# Designing a minibinder against Mycoplasma RaiA

The binder covers a strand and two neighbouring helices of RaiA, the ribosome-associated translation inhibitor from Mycoplasma. Its first strand pairs with the target's strand, while its third helix lies against the target's helices.

Target sequence: MEFVTVNYSLNQTYNVHKNVFTQIVDKVASNFKKELRITEEIQANVIKGGEDIEFIIEIAIDKTGDASKIILDFSKAIEERVVDIINSKPSNIQIKLTRRF

Starting binder, 94 residues: MEPDIEYKSNSSNPELAKLARKGVELANQVLSSEDEDKKKEKAKQLKEIFKEVKKGEKPDDKDYKDVIEFLKRLMRLLRFLYPEFGEFLEEVFQ

Folding the sequences together gives this model.
């Protein structure tokens, strides 16, 4: 399943391809470039029959960084941007810390 | 190549539906283009589509409100992905 469906009214529907959501994650990550780096291909999975999106993101965090704070801030930033386009919070943002740099 | 955003309307207002479809087409061109000047030109055209929809808005027609909100979401996405557009898109959200 490739698109999140946004039913705005009986007469208006739009579909957003999962690639838009990976671009969002990449852009959010670029705002955290001193704190974290994405280390693997971003998984943006369309779920609930097209009504929701979930993320699986593997990252490395700066060796001096507060991992808990950075992950929370990164997750909240992704959430805010997803709400901007589909008007709902993604049900799951899974961030896997694999290494430090 | 598969478009990033698809739009479908069952509205009986053909001029509004045409404007909404053009807005989505422009947004997809911004998302797909590698030419910064073309991206900026398409984003400006999207802003003009939004202004045209707002200009024709009828208070008791929910389809106009829906299209306006949708176009705002598109422009908000583009402003986020391409911060260089922020200056001329900022007016939309005031």
């Amino acid at each position: 399943m490739e698109f999140v469906t946004v039913n705005y009214s009986l007469n208006q529907t739009y579909n957003v391809h999962k690639n838009v959501f990976t671009q969002i994650v990449d852009k959010v990550a670029s705002n955290f470039k001193k704190e974290l780096r994405i280390t693997e291909e971003i998984q943006a999975n369309v779920i609930k029959g097209g009504e929701d999106i979930e993320f699986i993101i593997e990252i490395a965090i700066d060796k001096t960084g507060d991992a808990s704070k950075i992950i929370l801030d990164f997750s909240k930033a992704i959430e805010e941007r997803v709400v901007d386009i589909i008007n709902s919070k993604p049900s799951n943002i899974q961030i896997k810390l694999t290494r430090r740099f | 190549m598969e478009p990033d955003i698809e739009y479908k309307s069952n509205s009986s207002n053909p001029e509004l539906a045409k404007l909404a479809r053009k807005g989505v087409e422009l947004a997809n061109q911004v998302l797909s283009s590698e030419d910064e000047d073309k991206k900026k030109e398409k984003a400006k055209q999207l802003k003009e589509i939004f202004k045209e929809v707002k200009k024709g808005e009828k208070p008791d027609d929910k389809d106009y409100k829906d299209v306006i909100e949708f176009l705002k979401r598109l422009m908000r996405l583009l402003r986020f992905l391409y911060p260089e557009f922020g200056e001329f898109l900022e007016e939309v959200f005031q």

All structures and binding effects here are computed, and only experiments could confirm them. Each step mutates the working design, the best binder so far, and is judged against it. Mutated residues are always the binder's, and the residues they touch are the target's.

1. What does M1Q/P3A/D4K/K47L do, given that D4 pairs with target H17 and touches V20, P3 grazes F3 and H17, and the others lack steady contacts? Predicted affinity rises, and all four mutations enter the working design. A3 rests on N19 and V20, while K4 keeps the backbone pairing and reaches F3. A closer-fitting N-terminus may be responsible, though no single mutation can be credited.

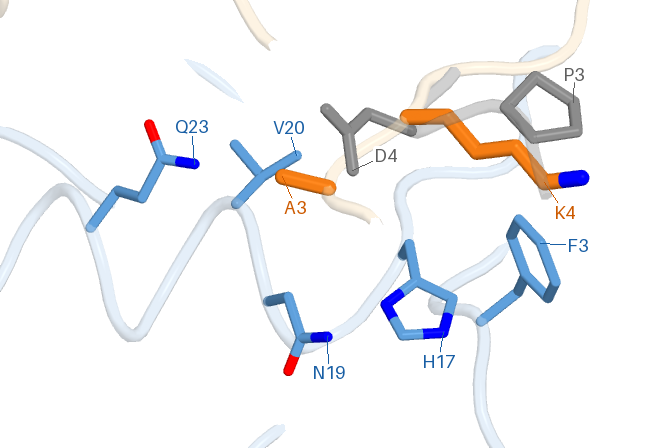
D4K and P3A near target F3, H17, N19 and V20, with old side chains gray, new ones orange and target residues blue. The close-ups each come from a single predicted structure, whose polar contacts are dashed; the discussion ignores those that don't recur across predictions.

2. How does I5V/E6N/S11P/F70P fare, where I5 touches target V16, E6 meets F3 and N15, and F70 lies against Y14? Predicted affinity falls sharply. N6 loses F3, and P70 touches Y8 instead of Y14. Proline lacks a backbone amide hydrogen, so it may also distort the binder's helix.

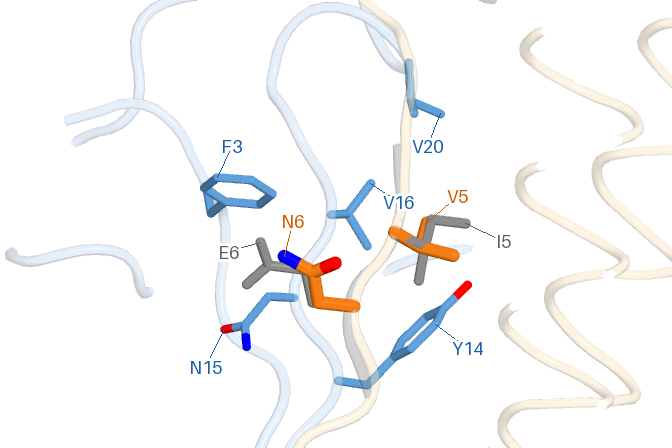
E6N and I5V near target F3, Y14, N15 and V16.

3. What follows from I5L/R73L/F80Y/L81R, when R73 contacts target Y8, D84 and N87, F80 sits among I24, K27, V28 and R81, and L81 meets Q23 and K27? The step is predicted to be very harmful. Y80 keeps its neighbours, but L73 retains only Y8. The binder's new arginine hardly reaches target K27, possibly because like charges repel.

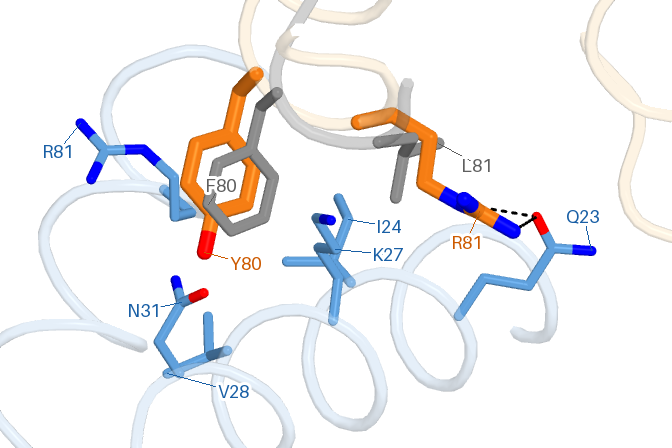
F80Y and L81R near target Q23, I24, K27, V28 and R81.

4. What about E2K/N10K/S12I/R79K, where E2 and N10 make backbone hydrogen bonds to target H17 and N11, respectively, and the others have no steady partner? This is predicted to be helpful and becomes the working design. K10 keeps its backbone bond, and I12 settles against N11 and Q12, plausibly extending the buried surface.

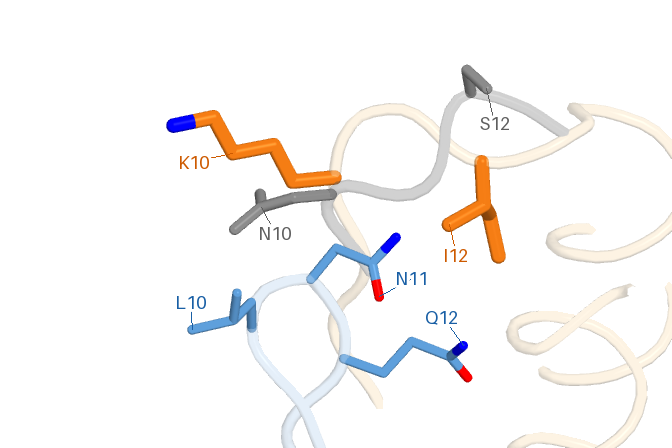
N10K and S12I near target L10, N11 and Q12.

5. How does K2S/D63T/D66W/F70W compare, given that D63 bonds to target N11 and Q12, D66 bonds to S9, and F70 touches Y14? Predicted affinity falls. W70 reaches Y8, Y14, V16 and I85, but both aspartates' hydrogen bonds vanish. The added bulk apparently cannot make up for them.

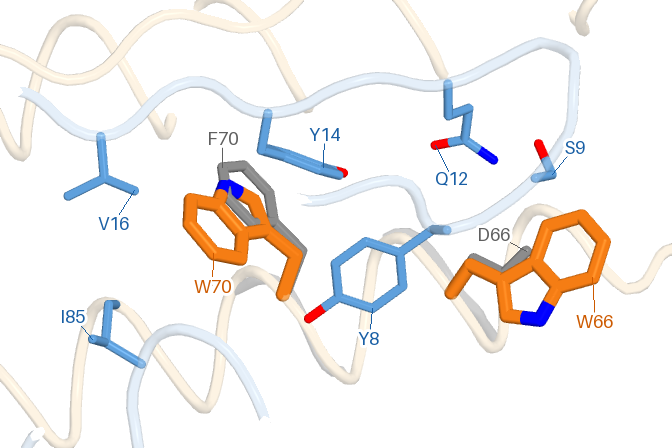
D66W and F70W near target Y8, S9, Y14, V16 and I85.

6. What happens with K4I/D63N/L77Q/L81M, where L77 nestles against target V20, I24 and I85, and L81 against Q23 and K27? The combination is predicted to be harmful. I4 keeps the lysine's contacts, but Q77 holds only I85. A polar amide probably suits this hydrophobic patch poorly.

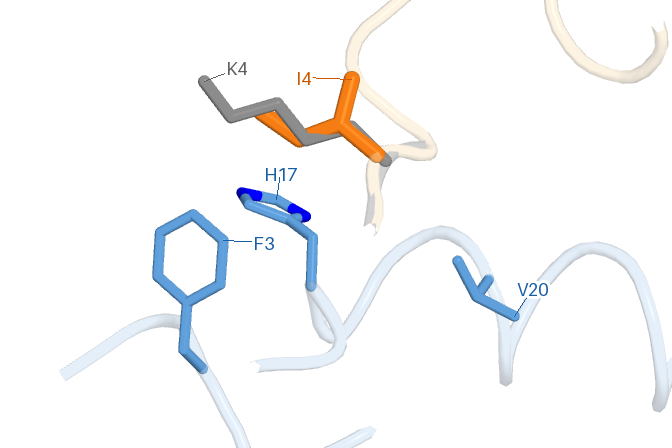
K4I near target F3, H17 and V20.

7. Where does Q1E/I5V/D63E/F80K lead, with D63 bonded to target N11 and Q12 and F80 covering I24 and V28? Predicted affinity falls steeply. K80 leaves that patch for a salt bridge with D84, and E63 has no steady contact. The new charge pair seems a poor trade for these losses.

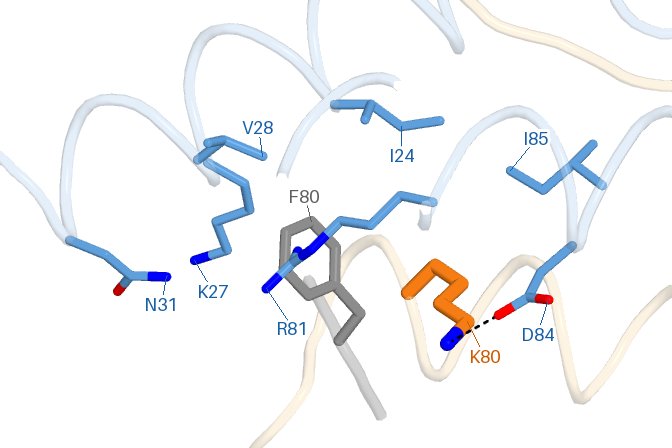
F80K near target I24, K27, V28, R81 and D84.

8. What does E6S/L31S/E69D/L81Q change, when E6 leans on target F3, L31 grazes V20 and Q23, E69 touches Y8, and L81 meets Q23 and K27? Predicted affinity falls. D69 gains a hydrogen bond to Y8, but S6 loses F3 and Q81 loses Q23, so reduced packing is a likely cause.

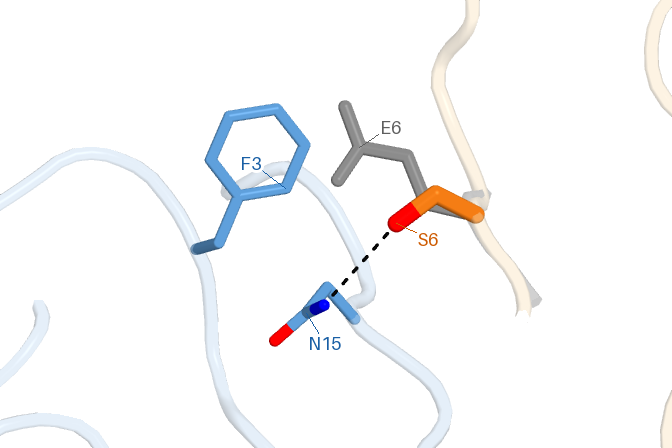
E6S near target F3 and N15.

9. How about Q1Y/I5H/Y7Q/D66W, where Q1 contacts target H17 and N19, I5 touches V16, Y7 bonds to Q12, and D66 to S9? It is predicted to be severely harmful. The binder shifts on the target, positions 1, 5 and 7 disengage, and W66 only brushes Y8 and S9. The original strand side chains may help seat the binder.

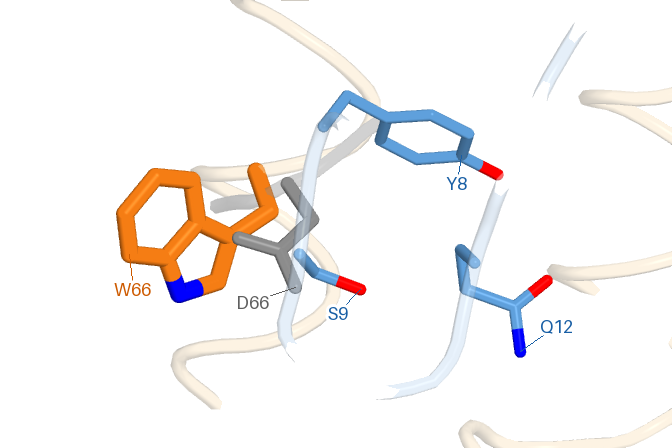
D66W near target Y8, S9 and Q12.

10. What comes of A3I/Y7F/K8V/I12K, with A3 on target N19 and V20, Y7 bonded to Q12, K8 paired with T13, and I12 on N11 and Q12? Predicted affinity falls a long way. V8 preserves the pairing, but I3 leaves its partners, F7 cannot make tyrosine's hydroxyl bond, and K12 disengages. Looser packing around the strand's ends could explain it.

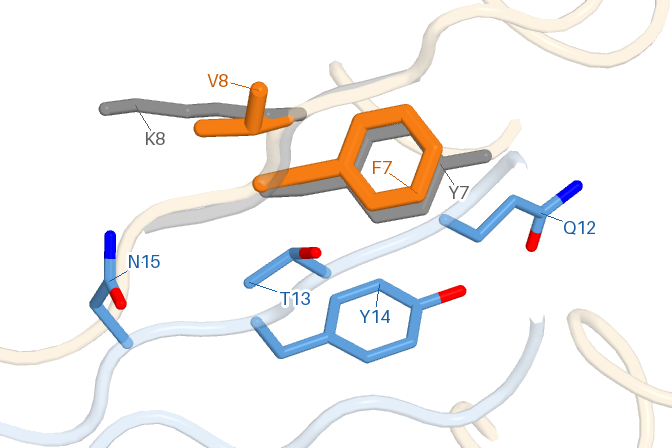
K8V and Y7F near target Q12, T13, Y14 and N15.

11. What is the effect of K2I/S9P/L31A/D66S, when only D66 has firm contacts, with target Y8 and S9? The set is predicted to be very harmful. S66 bonds to Q12 instead of S9. That switch may matter, as may placing proline in the binder's pairing strand.

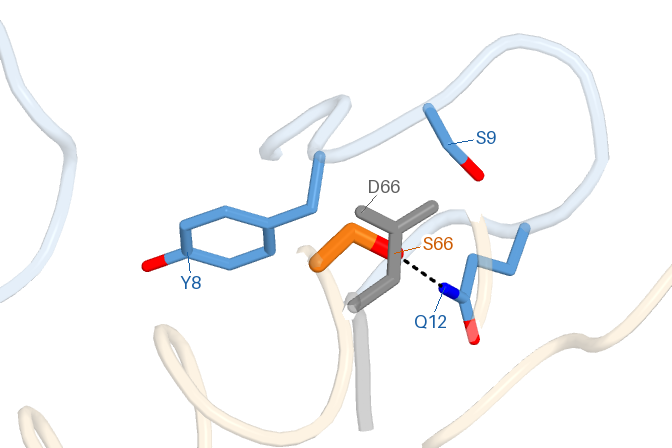
D66S near target Y8, S9 and Q12.

12. How does K2T/S11Y/D63Y/F80Y turn out, given D63's bonds to target N11 and Q12 and F80's seat against I24, K27, V28 and R81? Predicted affinity falls markedly. Y63 loses Q12, and Y80 bonds to N31 but leaves I24. Its hydroxyl may draw the ring off the hydrophobic patch.

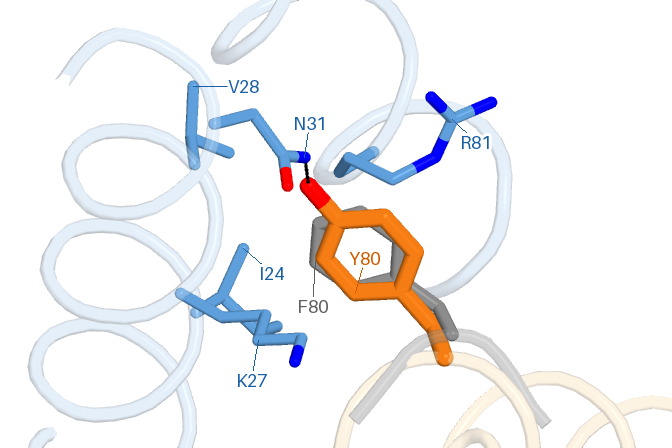
F80Y near target I24, K27, V28, N31 and R81.

13. What does A3L/K4I/I12K/K55A bring, where A3 touches target N19 and V20, K4 meets F3 and H17, I12 covers N11 and Q12, and K55 has no partner? It is predicted to be strongly harmful. L3 moves to F3, and K12 loses contact. As in step 10, a larger residue 3 or a charged residue 12 may fit badly.

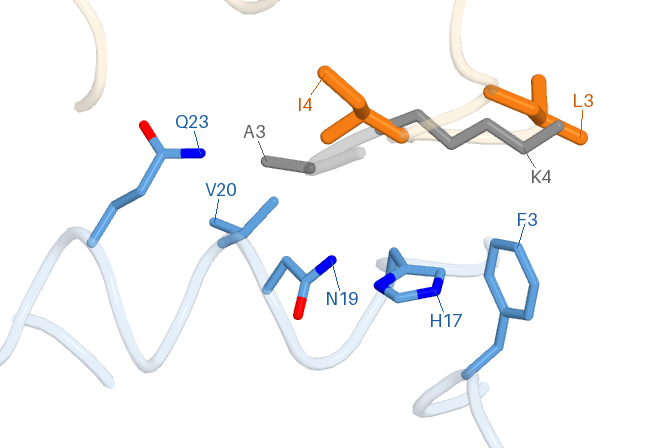
K4I and A3L near target F3, H17, N19 and V20.

14. What of E6V/D66S/E69D/L81Y, with E6 on target F3 and N15, D66 bonded to S9, E69 on Y8, and L81 on Q23 and K27? Predicted affinity falls sharply. V6 keeps only its backbone pairing, S66 loses S9, and Y81 leaves K27. New hydrogen bonds to Y8, Q12 and Q23 apparently do not compensate.

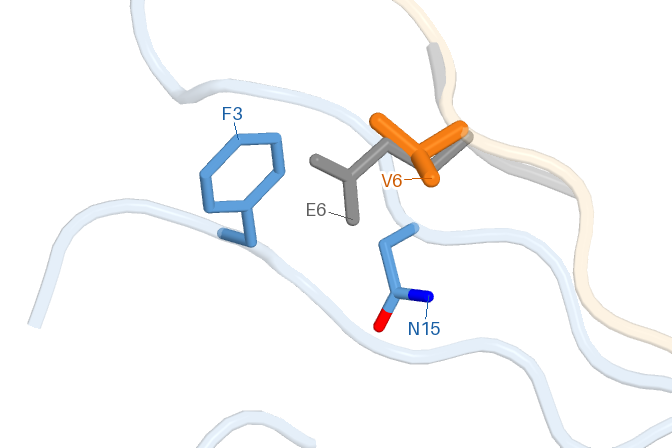
E6V near target F3 and N15.

15. How does K2S/E6Y/Y7Q/R73W perform, when E6, Y7 and R73 hydrogen-bond to target N15, Q12 and the D84 backbone, respectively? The step is predicted to be highly harmful. W73 finds Y14, V16 and I85, but those side-chain bonds disappear, suggesting that they matter more than extra hydrophobic contact.

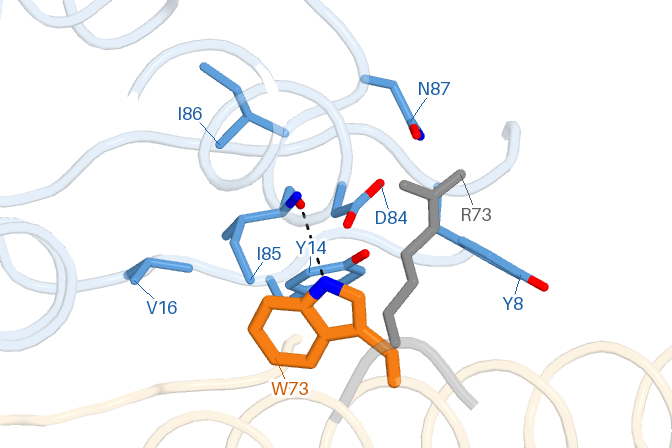
R73W near target Y8, Y14, V16, D84 and I85.

16. What results from K4R/K10E/F70Q/R73P, where K4 and K10 pair with target H17 and N11, F70 touches Y14, and R73 spans Y8, D84 and N87? Predicted affinity falls heavily. Both pairings survive and Q70 still reaches Y14, but P73 makes only glancing contact. Losing the arginine and straining the helix are plausible causes.

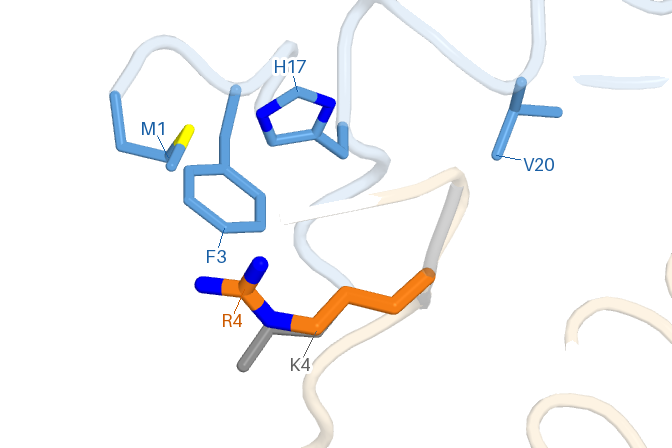
K4R near target M1, F3, H17 and V20.

17. What happens with L31V/E69D/R76E/Y82F, given that E69 touches target Y8, R76 lies against D84, and L31 and Y82 skim Q23? It is predicted to be harmful. D69 bonds to Y8, but E76 puts a negative charge beside D84, which probably repels it.

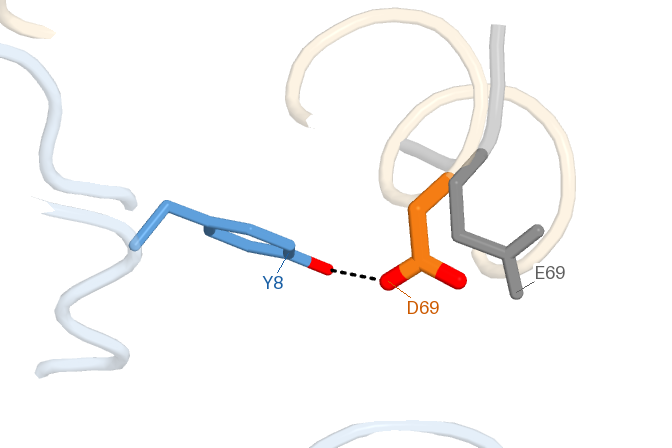
E69D near target Y8.

18. Where does K4I/Y7F/I12L/K55A lead, with K4 on target F3 and H17, Y7 bonded to Q12, and I12 on N11 and Q12? It is predicted to be harmless but no better, so the working design stays. I4 touches V20, F7 rests on Y8 and Q12, and L12 grazes Q12. New bonds from binder S9 and D66 to Q12 may offset the lost contacts, including those of binder Q1 and A3.

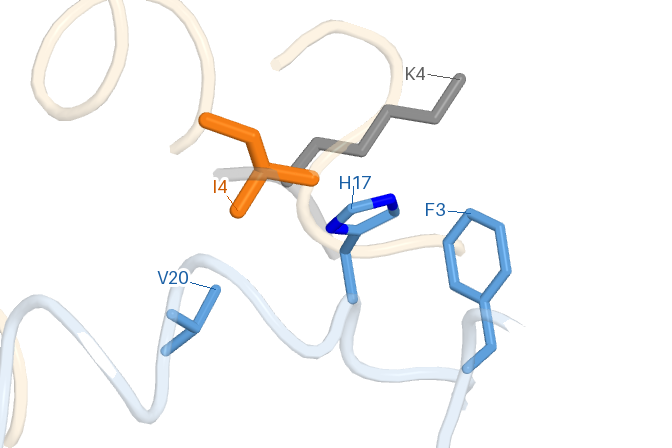
K4I near target F3, H17 and V20.

The best design combines steps 1 and 4, carrying M1Q/E2K/P3A/D4K/N10K/S12I/K47L/R79K, and its predicted affinity is far above that of the start.

Final binder: QKAKIEYKSKSINPELAKLARKGVELANQVLSSEDEDKKKEKAKQLLEIFKEVKKGEKPDDKDYKDVIEFLKRLMRLLKFLYPEFGEFLEEVFQ

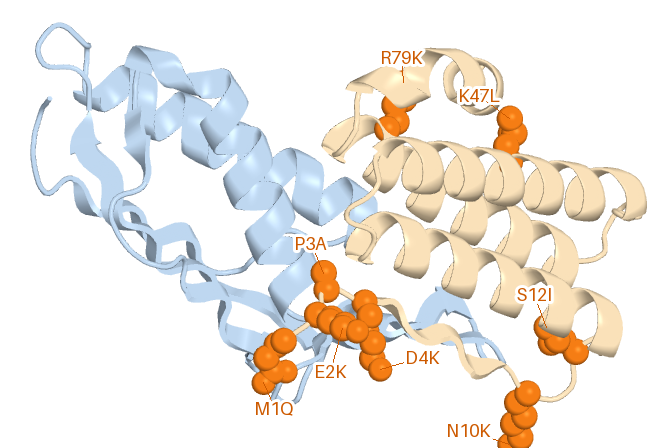
The final complex, with the target pale blue, the binder pale orange and side chains that differ from the start as orange spheres.

Because mutations came in groups, the target's preferences at single positions are inferences. The predictions favor a binder whose backbone at positions 4, 6, 8 and 10 pairs with target H17, N15, T13 and N11. Around this pairing they favor a small residue at 3, isoleucine at 5, glutamate at 6, an aromatic ring at 7 and an aliphatic side chain at 12. Position 4 appears to accept lysine or isoleucine.

On the binder's third helix, the predictions favor hydrophobic F70, L77, F80 and L81 against target Y14 and the helical face around I24. Beside these, they favor hydrogen bonds from binder D63, D66 and R73, and a positive R76 near target D84. They disfavor proline in the binder's contacting strand or helix, polar replacements at 77, 80 and 81, a bulky residue 3 combined with lysine at 12, a negative charge at 76, and large aromatics in place of the helix's hydrogen-bonding side chains.